# A Nanobody Against an FkbM Methyltransferase Domain

A tyrosine at the end of a helix offers a binder both an aromatic face and a hydroxyl group. With neighboring strands, loops and a second helix, it forms the site studied here on the methyltransferase FkbM domain-containing protein of Salinisphaera hydrothermalis. The binder is a 124-residue nanobody.

Target sequence: MQVGANDGVHFDNLFALVSNDKCRGLVVEPLEYYFEKLERHYAGFPNIQPIRCAIHESESTAVVYHIDPDSLDSFPPWFAGLGSFDREHLIRAGVAPEQIAAEQVDCMPLTRLIEDYRLPRVDLLQIDTEGYDAEIVKSIDFQQYPPRIIKYEQTHLSPADVQDTRRLLRDNGYRVLTQGNDCVALRLE

Starting nanobody: QVQLQESGGGLVQPGGSLRLSCAASGRTSSHYRMGWFRQAPGKGREFVASILWNFGIEDYTDSVKGRFTISRDNAKNTMYLQMNNLKPEDTATYYCARNRSSSPYFREEDISHWGQGTQVTVSS

The two are predicted to dock like this:
């Protein structure tokens, strides 16, 4: 199952969990503006559950900074969905301070999502969080809920995070492959 | 607009059973939780049970586990609460509720739609 990967319907901060054993998927988007689009897209897919939250291991709420939707026409399309817990990330990306909006969002740890939504296992974990991907990979409970496939984007990761994340995955039994700007980690056993 | 209509309340003796129904009308989205809250006189409204509509994931407050069963019928757009082995402390007004689909939680502050309530009285 591929979640949020339609080029005509693209969700830049998409986080998805898929369990083939139950034919279920979760698609996670913290920002209301993008969540409403996600929800409409999946309205005809009862096995895909949209969830409005951010993945965070220690906070129950957080502020996500993003481009004010009223300013999106000033940016190339690939800036849509740019969001970060760090306001300076947007400024470094070229977003003017007056174009930045802040939204308080609910947060959930990755393991809690798996348990609360009763996924018996994780077959696919797809991460595209504009630079938070490494932290999400680090939060995986490889003993209890090892994903069979992990797909994440390395474009916005520091060189140290790229290497550390690849090492972590190899140490946990994954073969890591590059596919364009994406990394795909496959569990061998 | 979503509207919720409860039915099935009434007077019952301790140990008895009742089945509440909540018929929903309006929008066709199915990615929400529905459930039941109850309010006894002089007390706040408390969570009883919920179901995630499409996944069928049930949750219950501790005091009703094993006695109450929540279910739903997609074709009728109707949710049910089967209440067995009723006790005097179950006496309350029961409200059907549906959360804001943008919320992952089923707390009172997350509820976007309420029914008008149906009275359940358990007394000898």
């Amino acid at each position: 199952m591929q979640v949020g990967a339609n080029d005509g319907v693209h969700f830049d901060n998409l986080f998805a969990l898929v369990s083939n054993d139950k034919c279920r998927g979760l698609v996670v988007e913290p920002l209301e503006y993008y969540f409403e689009k996600l929800e409409r897209h999946y309205a005809g897919f009862p096995n895909i559950q949209p969830i409005r939250c951010a993945i965070h291991e220690s906070e129950s709420t957080a502020v996500v900074y993003h481009i004010d939707p009223d300013s999106l026409d000033s940016f190339p399309p690939w800036f849509a969905g740019l969001g970060s817990f760090d306001r300076e990330h947007l400024i470094r990306a070229g977003v003017a301070p007056e174009q930045i909006a802040a939204e308080q969002v609910d947060c959930m740890p990755l393991t809690r999502l798996i348990e609360d939504y009763r996924l018996p296992r994780v077959d696919l974990l797809q991460i595209d969080t504009e630079g938070y991907d490494a932290e999400i990979v680090k939060s995986i409970d490889f003993q209890q809920y090892p994903p069979r496939i992990i797909k994440y984007e390395q474009t916005h990761l520091s060189p140290a995070d790229v290497q550390d994340t690849r090492r972590l995955l190899r140490d946990n039994g994954y073969r890591v492959l590059t596919q364009g700007n994406d990394c795909v980690a496959l569990r061998l056993e | 607009q979503v509207q919720l209509q409860e039915s099935g309340g009434g007077l019952v003796q301790p140990g008895g059973s009742l089945r509440l129904s909540c018929a929903a009308s309006g929008r066709t989205s199915s990615h929400y939780r529905m459930g039941w809250f109850r309010q006894a006189p002089g007390k706040g409204r408390e969570f009883v049970a919920s179901i995630l509509w499409n996944f069928g994931i049930e949750d219950y407050t501790d005091s009703v586990k094993g006695r109450f069963t929540i279910s739903r019928d997609n074709a009728k757009n109707t949710m049910y609460l089967q209440m067995n082995n009723l006790k005097p402390e179950d006496t309350a007004t029961y409200y059907c509720a549906r959360n804001r689909s943008s919320s992952p939680y089923f707390r009172e502050e997350d509820i976007s739609h309420w029914g008008q309530g149906t009275q359940v009285t358990v007394s000898s």

All structures here are predicted, and every judgment of binding is computed from them rather than measured. Numbering runs sequentially along each chain, not by an antibody scheme. Each mutant is made from the template, meaning the best design so far.

At the start, His31 in the binder's CDR1 loop hydrogen-bonds to the target backbone. In CDR2, Leu52 and Ile57 rest against the target's tyrosine, Tyr117, while Phe55 covers target Arg24, Leu26, Asn47 and Gln49. CDR3 reaches target Phe35, Glu39 and Asp106.

## The charged residues of CDR3

With the starting design as the baseline, Asp110Asn raises predicted affinity. Neither side chain holds a steady contact with the target. Elsewhere, binder Arg33 gains a hydrogen bond to target Tyr117, and binder Ser101 loses one to target Glu39. Removing a negative charge may help a loop that faces acidic residues, although no direct contact shows this. The mutant becomes the template.

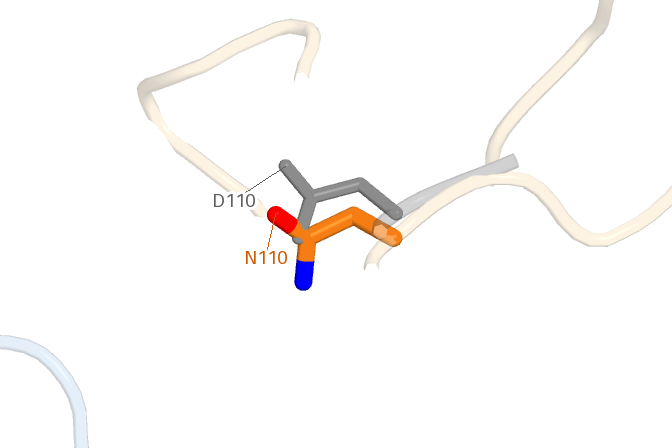
Asp110Asn is shown with the old side chain gray and the new one orange; target residues, blue in close-ups, are too distant to appear here. Each close-up shows one of several predicted models, with close polar atoms joined by dashes; only those that persist from model to model count as bonds in the text.

The predicted affinity conferred by Arg100Tyr falls far behind that of the template. Arg100 forms salt bridges with target Glu32 and Glu39, whereas the mutant cannot be placed reliably on the target. A neutral ring presumably cannot replace a positive charge beside these carboxylates, and Arg100 stays.

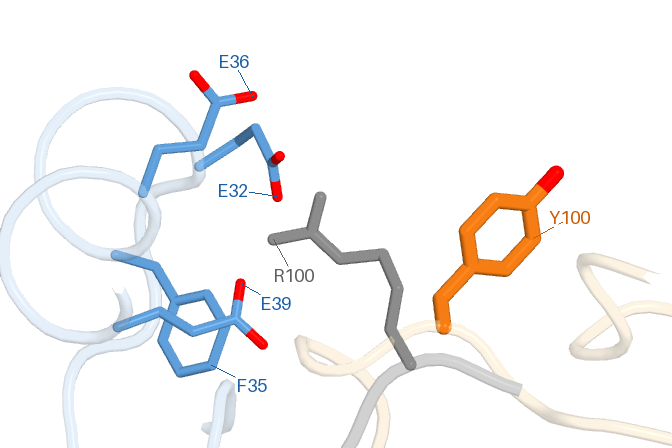
Arg100Tyr is laid onto the template's pose beside target Glu32, Phe35, Glu36 and Glu39.

## Around target Tyr117 and the neighboring strands

The model suggests that Arg33Leu with Ile57Val leaves affinity far lower than before. In CDR1, Arg33 both hydrogen-bonds to and lies against target Tyr117, but leucine makes no lasting contact. The shorter Val57 keeps target Arg118 and also loses Tyr117. Releasing the tyrosine is a plausible cause, though either edit could dominate, and neither is kept.

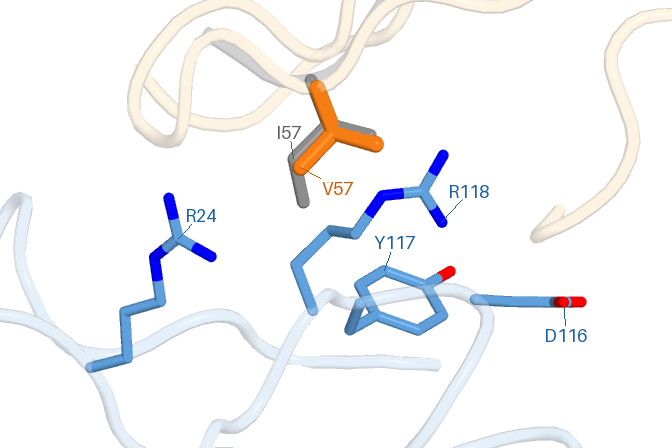
Ile57Val appears with target Arg24, Asp116, Tyr117 and Arg118.

If Leu52Ile, Phe55Pro and Ser102Asn are made together, binding is expected to be poorer. Ile52 keeps target Tyr117 but loses Gln49. Pro55, with neither an aromatic ring nor a backbone NH, gives up a broad contact and the backbone hydrogen bond to target Arg24, which it now only grazes. Binder His31 and Arg33 also lose contacts. New hydrogen bonds from Asn102 and Asn54 to the target backbone, at Pro50 and Pro46 respectively, apparently cannot compensate, and the template stands.

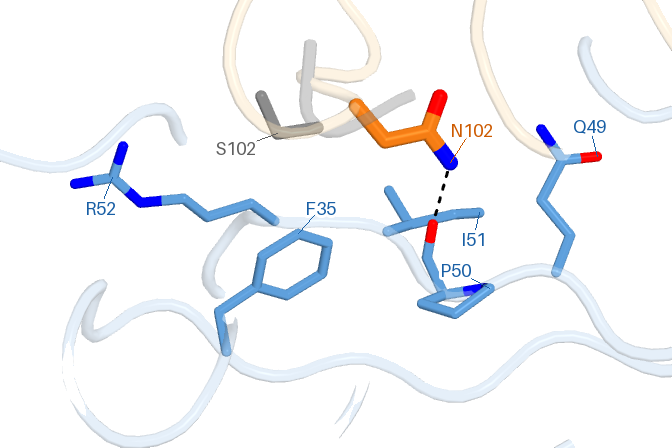
Ser102Asn is shown among target Phe35, Gln49, Pro50, Ile51 and Arg52.

Relative to the template, the combination of Ser29Val, Phe55Asp and Ser102Glu sharply lowers predicted affinity. Before the edits, Ser29 merely brushes the target, Phe55 covers the patch around target Leu26, and Ser102 sits against target Phe35 and Arg52. The mutant has no dependable docked position. Placing carboxylates on partly nonpolar surfaces may be costly, but the edits cannot be separated, and all are dropped.

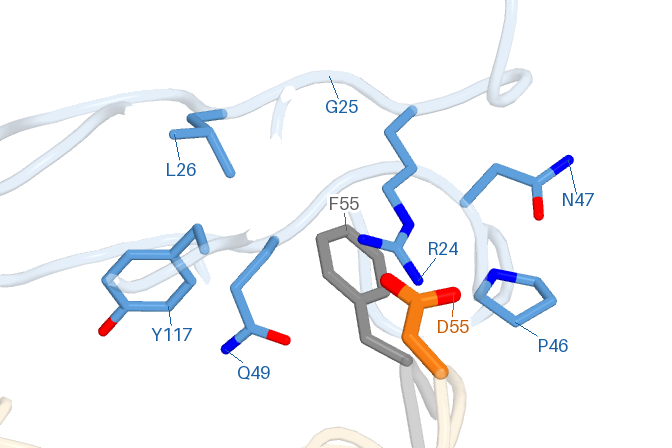
Phe55Asp is overlaid on the template's pose near target Arg24, Leu26, Asn47, Gln49 and Tyr117.

The computed affinity of the mutant carrying Arg33Pro and Asn54Val trails the template's by a wide margin. In the template, Arg33 engages target Tyr117 and Asn54 of CDR2 leans on target Pro46; the mutant's placement is too uncertain to read. Proline removes the arginine's hydrogen-bonding group and may distort the backbone, while branched valine may fit the CDR2 turn badly. Both edits are discarded.

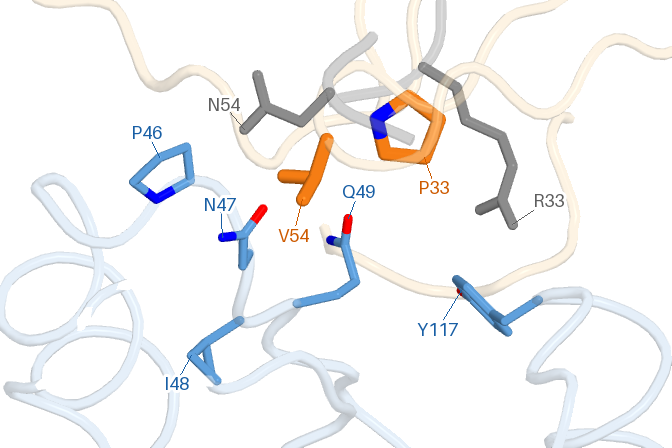
Asn54Val and Arg33Pro appear with target Pro46, Asn47, Ile48, Gln49 and Tyr117.

According to the model, the CDR3 edits Ser103Asn and Arg107Leu leave affinity much lower than before. Asn103 turns a glancing contact with target Asp106 into a hydrogen bond, and position 107 has no steady contact as either residue. Binder Arg33, however, loses its hydrogen bond to target Tyr117. The local contacts do not explain so large a drop, which may reflect altered loop shape or charge. The template is retained.

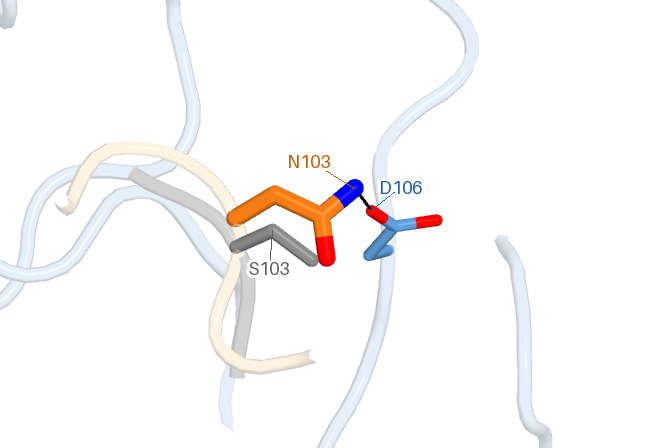
Ser103Asn is shown beside target Asp106.

If CDR2 receives Phe55Ser, Ile57Gln and Glu58Tyr, binding is predicted to be far poorer. The template's Phe55 and Ile57 supply nonpolar packing, and Glu58 bonds through its backbone to target Arg118. No trustworthy arrangement emerges for the mutant, perhaps because polar side chains cannot supply that packing. None of these edits carries forward.

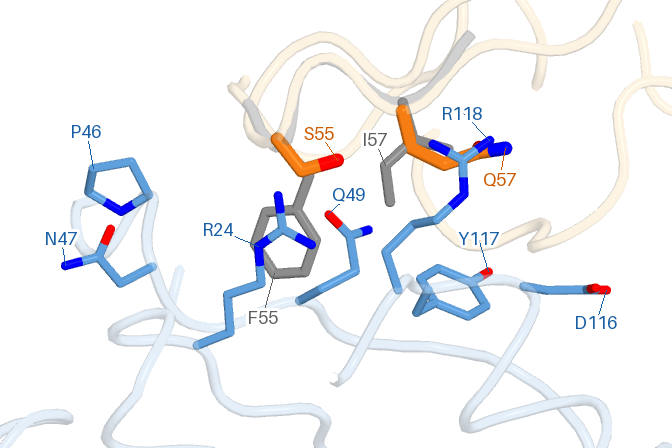
Phe55Ser and Ile57Gln are laid onto the template's pose near target Arg24, Asn47, Gln49, Tyr117 and Arg118.

## Between target Phe35 and Pro50

With the template as the baseline, His31Lys keeps predicted affinity about level. His31 hydrogen-bonds to the backbone of target Phe45 and Ile48. Lysine preserves these bonds, adds one to the backbone of target Tyr42, and still lies against Ala43 and Pro50. Either donor seems to suit this niche, and His31 remains.

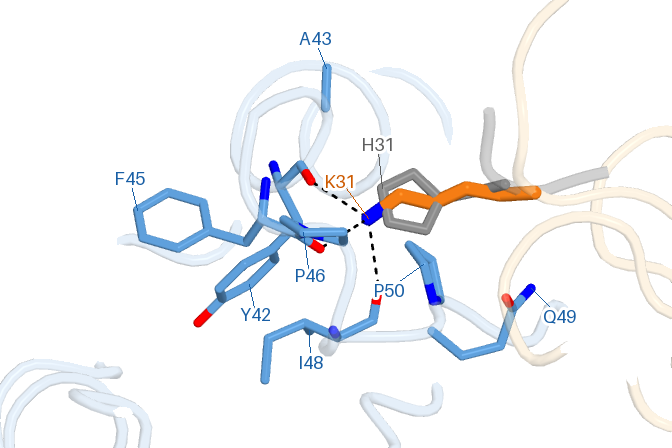
His31Lys sits among target Tyr42, Ala43, Phe45, Ile48, Gln49 and Pro50.

The modelled affinity conferred by Ser102Tyr with Ser103Phe trails that of the template. Tyr102 reproduces serine's contacts with target Phe35 and Arg52, including the bond between backbones at Arg52. Phe103, like the serine it replaces, only skims the surface. The rings appear to add bulk without useful new packing, and are not kept.

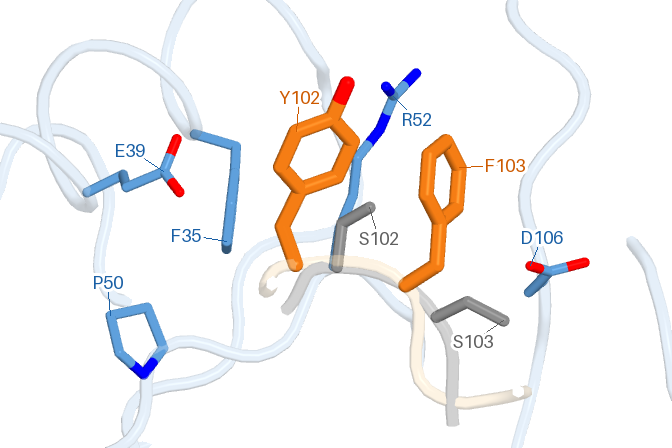
Ser102Tyr and Ser103Phe appear with target Phe35, Glu39, Pro50, Arg52 and Asp106.

The model suggests that His31Asn with Ser101Gln leaves affinity roughly where it was. Asn31 keeps target Pro50 but trades histidine's bonds to the target backbone for one to Glu39. Gln101 settles against target Phe35, which serine scarcely reaches, while binder Asn54 and Glu58 lose contacts. Gains and losses may cancel, and the template is unchanged.

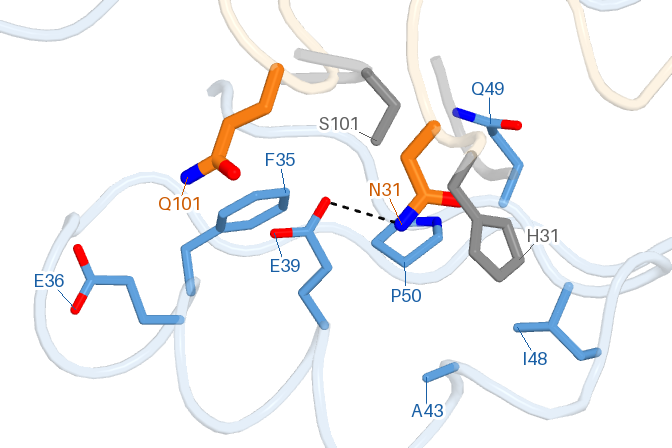
His31Asn and Ser101Gln are shown near target Phe35, Glu39, Ala43, Gln49 and Pro50.

## The CDR2 and CDR3 contact patches

If Phe55Trp, Glu58Thr and Ser112Gly are made, binding is expected to be better. Trp55 retains phenylalanine's packing partners and extends to target Tyr117 and Leu119. It also hydrogen-bonds to the backbone of target Pro46, as an indole NH can, although the backbone bond to target Arg24 disappears. Thr58 preserves the backbone bond to target Arg118, and position 112 of CDR3 has no stable contact before or after. Among other shifts, binder Pro104 now meets target Tyr117. The larger ring is the likeliest contributor, but no mutant isolates it. All three edits enter the template.

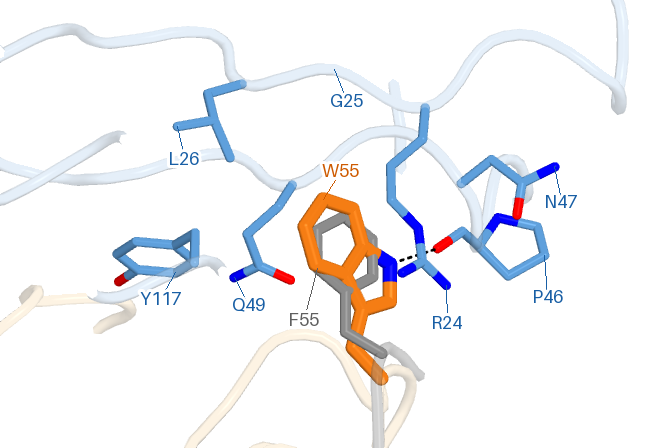
Phe55Trp appears with target Arg24, Gly25, Leu26, Pro46, Asn47, Gln49 and Tyr117.

Against this new baseline, Ser29Leu with Ser102Leu raises predicted affinity. Position 29 of CDR1 makes no steady contact in either form. Leu102 gives up serine's hydrogen bonds to target Gln49 and Pro50, but extends its packing from target Phe35 to Glu39 and Pro50 and keeps the backbone bond with Arg52. Some contacts elsewhere lapse, including a hydrogen bond from binder Asn110 to target Asp106. A medium-sized aliphatic group may fit here better than asparagine, glutamate or tyrosine, though each is tested alongside other edits. Both leucines are carried forward.

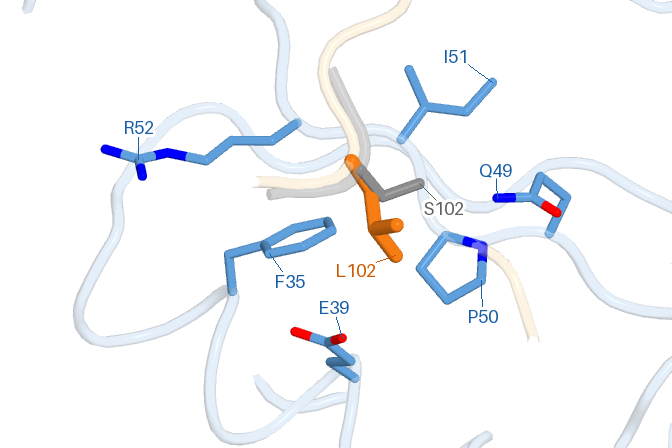
Ser102Leu is shown among target Phe35, Glu39, Gln49, Pro50, Ile51 and Arg52.

The predicted affinity conferred by Asn110Lys about equals that of the template. Asparagine hardly reaches target Asp106, whereas lysine forms a salt bridge with it. Such a pair may only repay the cost of shedding water and ordering a flexible side chain. Asn110 stays.

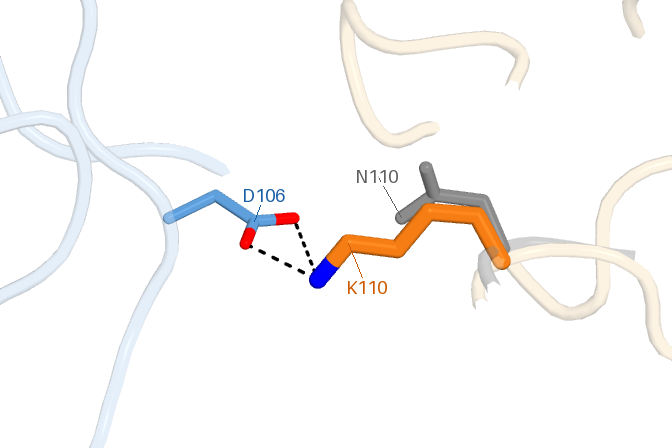
Asn110Lys is shown beside target Asp106.

In the model, Ile57Ser with Tyr105Leu leaves affinity far lower than before. Ser57 keeps target Arg118 but loses Tyr117, as valine does. Leu105 still touches target Asp106, but lacks tyrosine's packing against Met108 and its hydrogen bond to the Cys107 backbone. Binder Leu52 also loses target Gln49. The smaller side chains probably loosen both loops, and the edits are rejected.

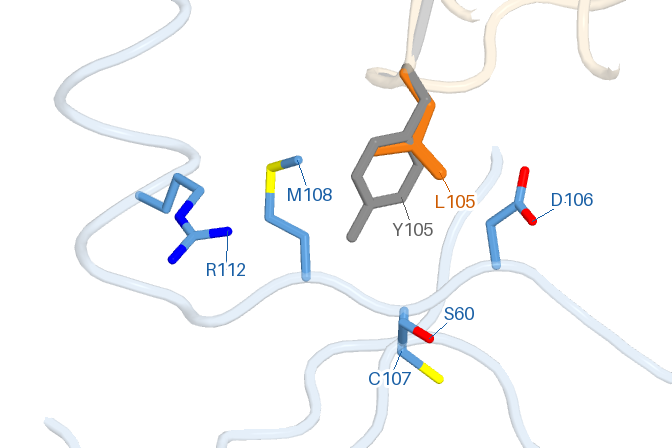
Tyr105Leu appears with target Ser60, Asp106, Cys107, Met108 and Arg112.

## The whole interface

The best design carries Ser29Leu, Phe55Trp, Glu58Thr, Ser102Leu, Asp110Asn and Ser112Gly. It is predicted to bind far better than the starting nanobody, and its interface is modelled with confidence.

Final nanobody: QVQLQESGGGLVQPGGSLRLSCAASGRTLSHYRMGWFRQAPGKGREFVASILWNWGITDYTDSVKGRFTISRDNAKNTMYLQMNNLKPEDTATYYCARNRSLSPYFREENIGHWGQGTQVTVSS

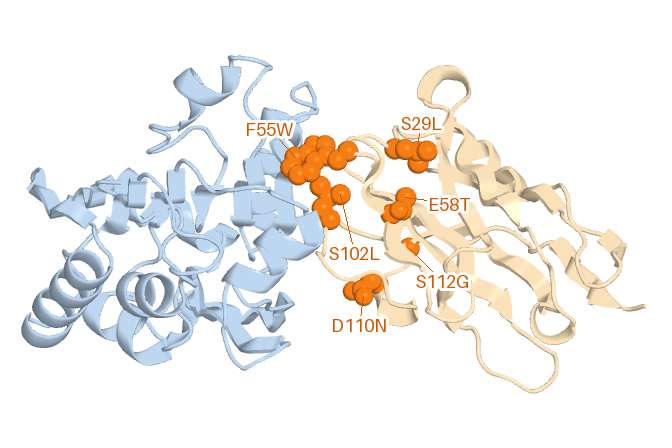
The final complex shows the target in pale blue and the binder in pale orange, with side chains that differ from the start as orange spheres.

The predictions favor a binder that surrounds target Tyr117 with nonpolar side chains: Leu52, Ile57, Pro104 and a large aromatic at 55, preferably tryptophan. In CDR3, they favor leucine at 102 against target Phe35 and Pro50, arginine at 100 near the target's glutamates, and tyrosine at 105 for both packing and hydrogen bonding. Binder position 31 tolerates other hydrogen-bond donors, and 110 does better neutral or positive than acidic.

The predictions disfavor small or polar residues at binder positions 55 and 57, paired aromatics at 102 and 103, and replacement of Arg33, Arg100 or Arg107, although only Arg100 is tested alone. An added hydrogen bond or salt bridge to target Asp106 does not by itself signal improvement. The favored designs broaden nonpolar contact while keeping the hold on Tyr117.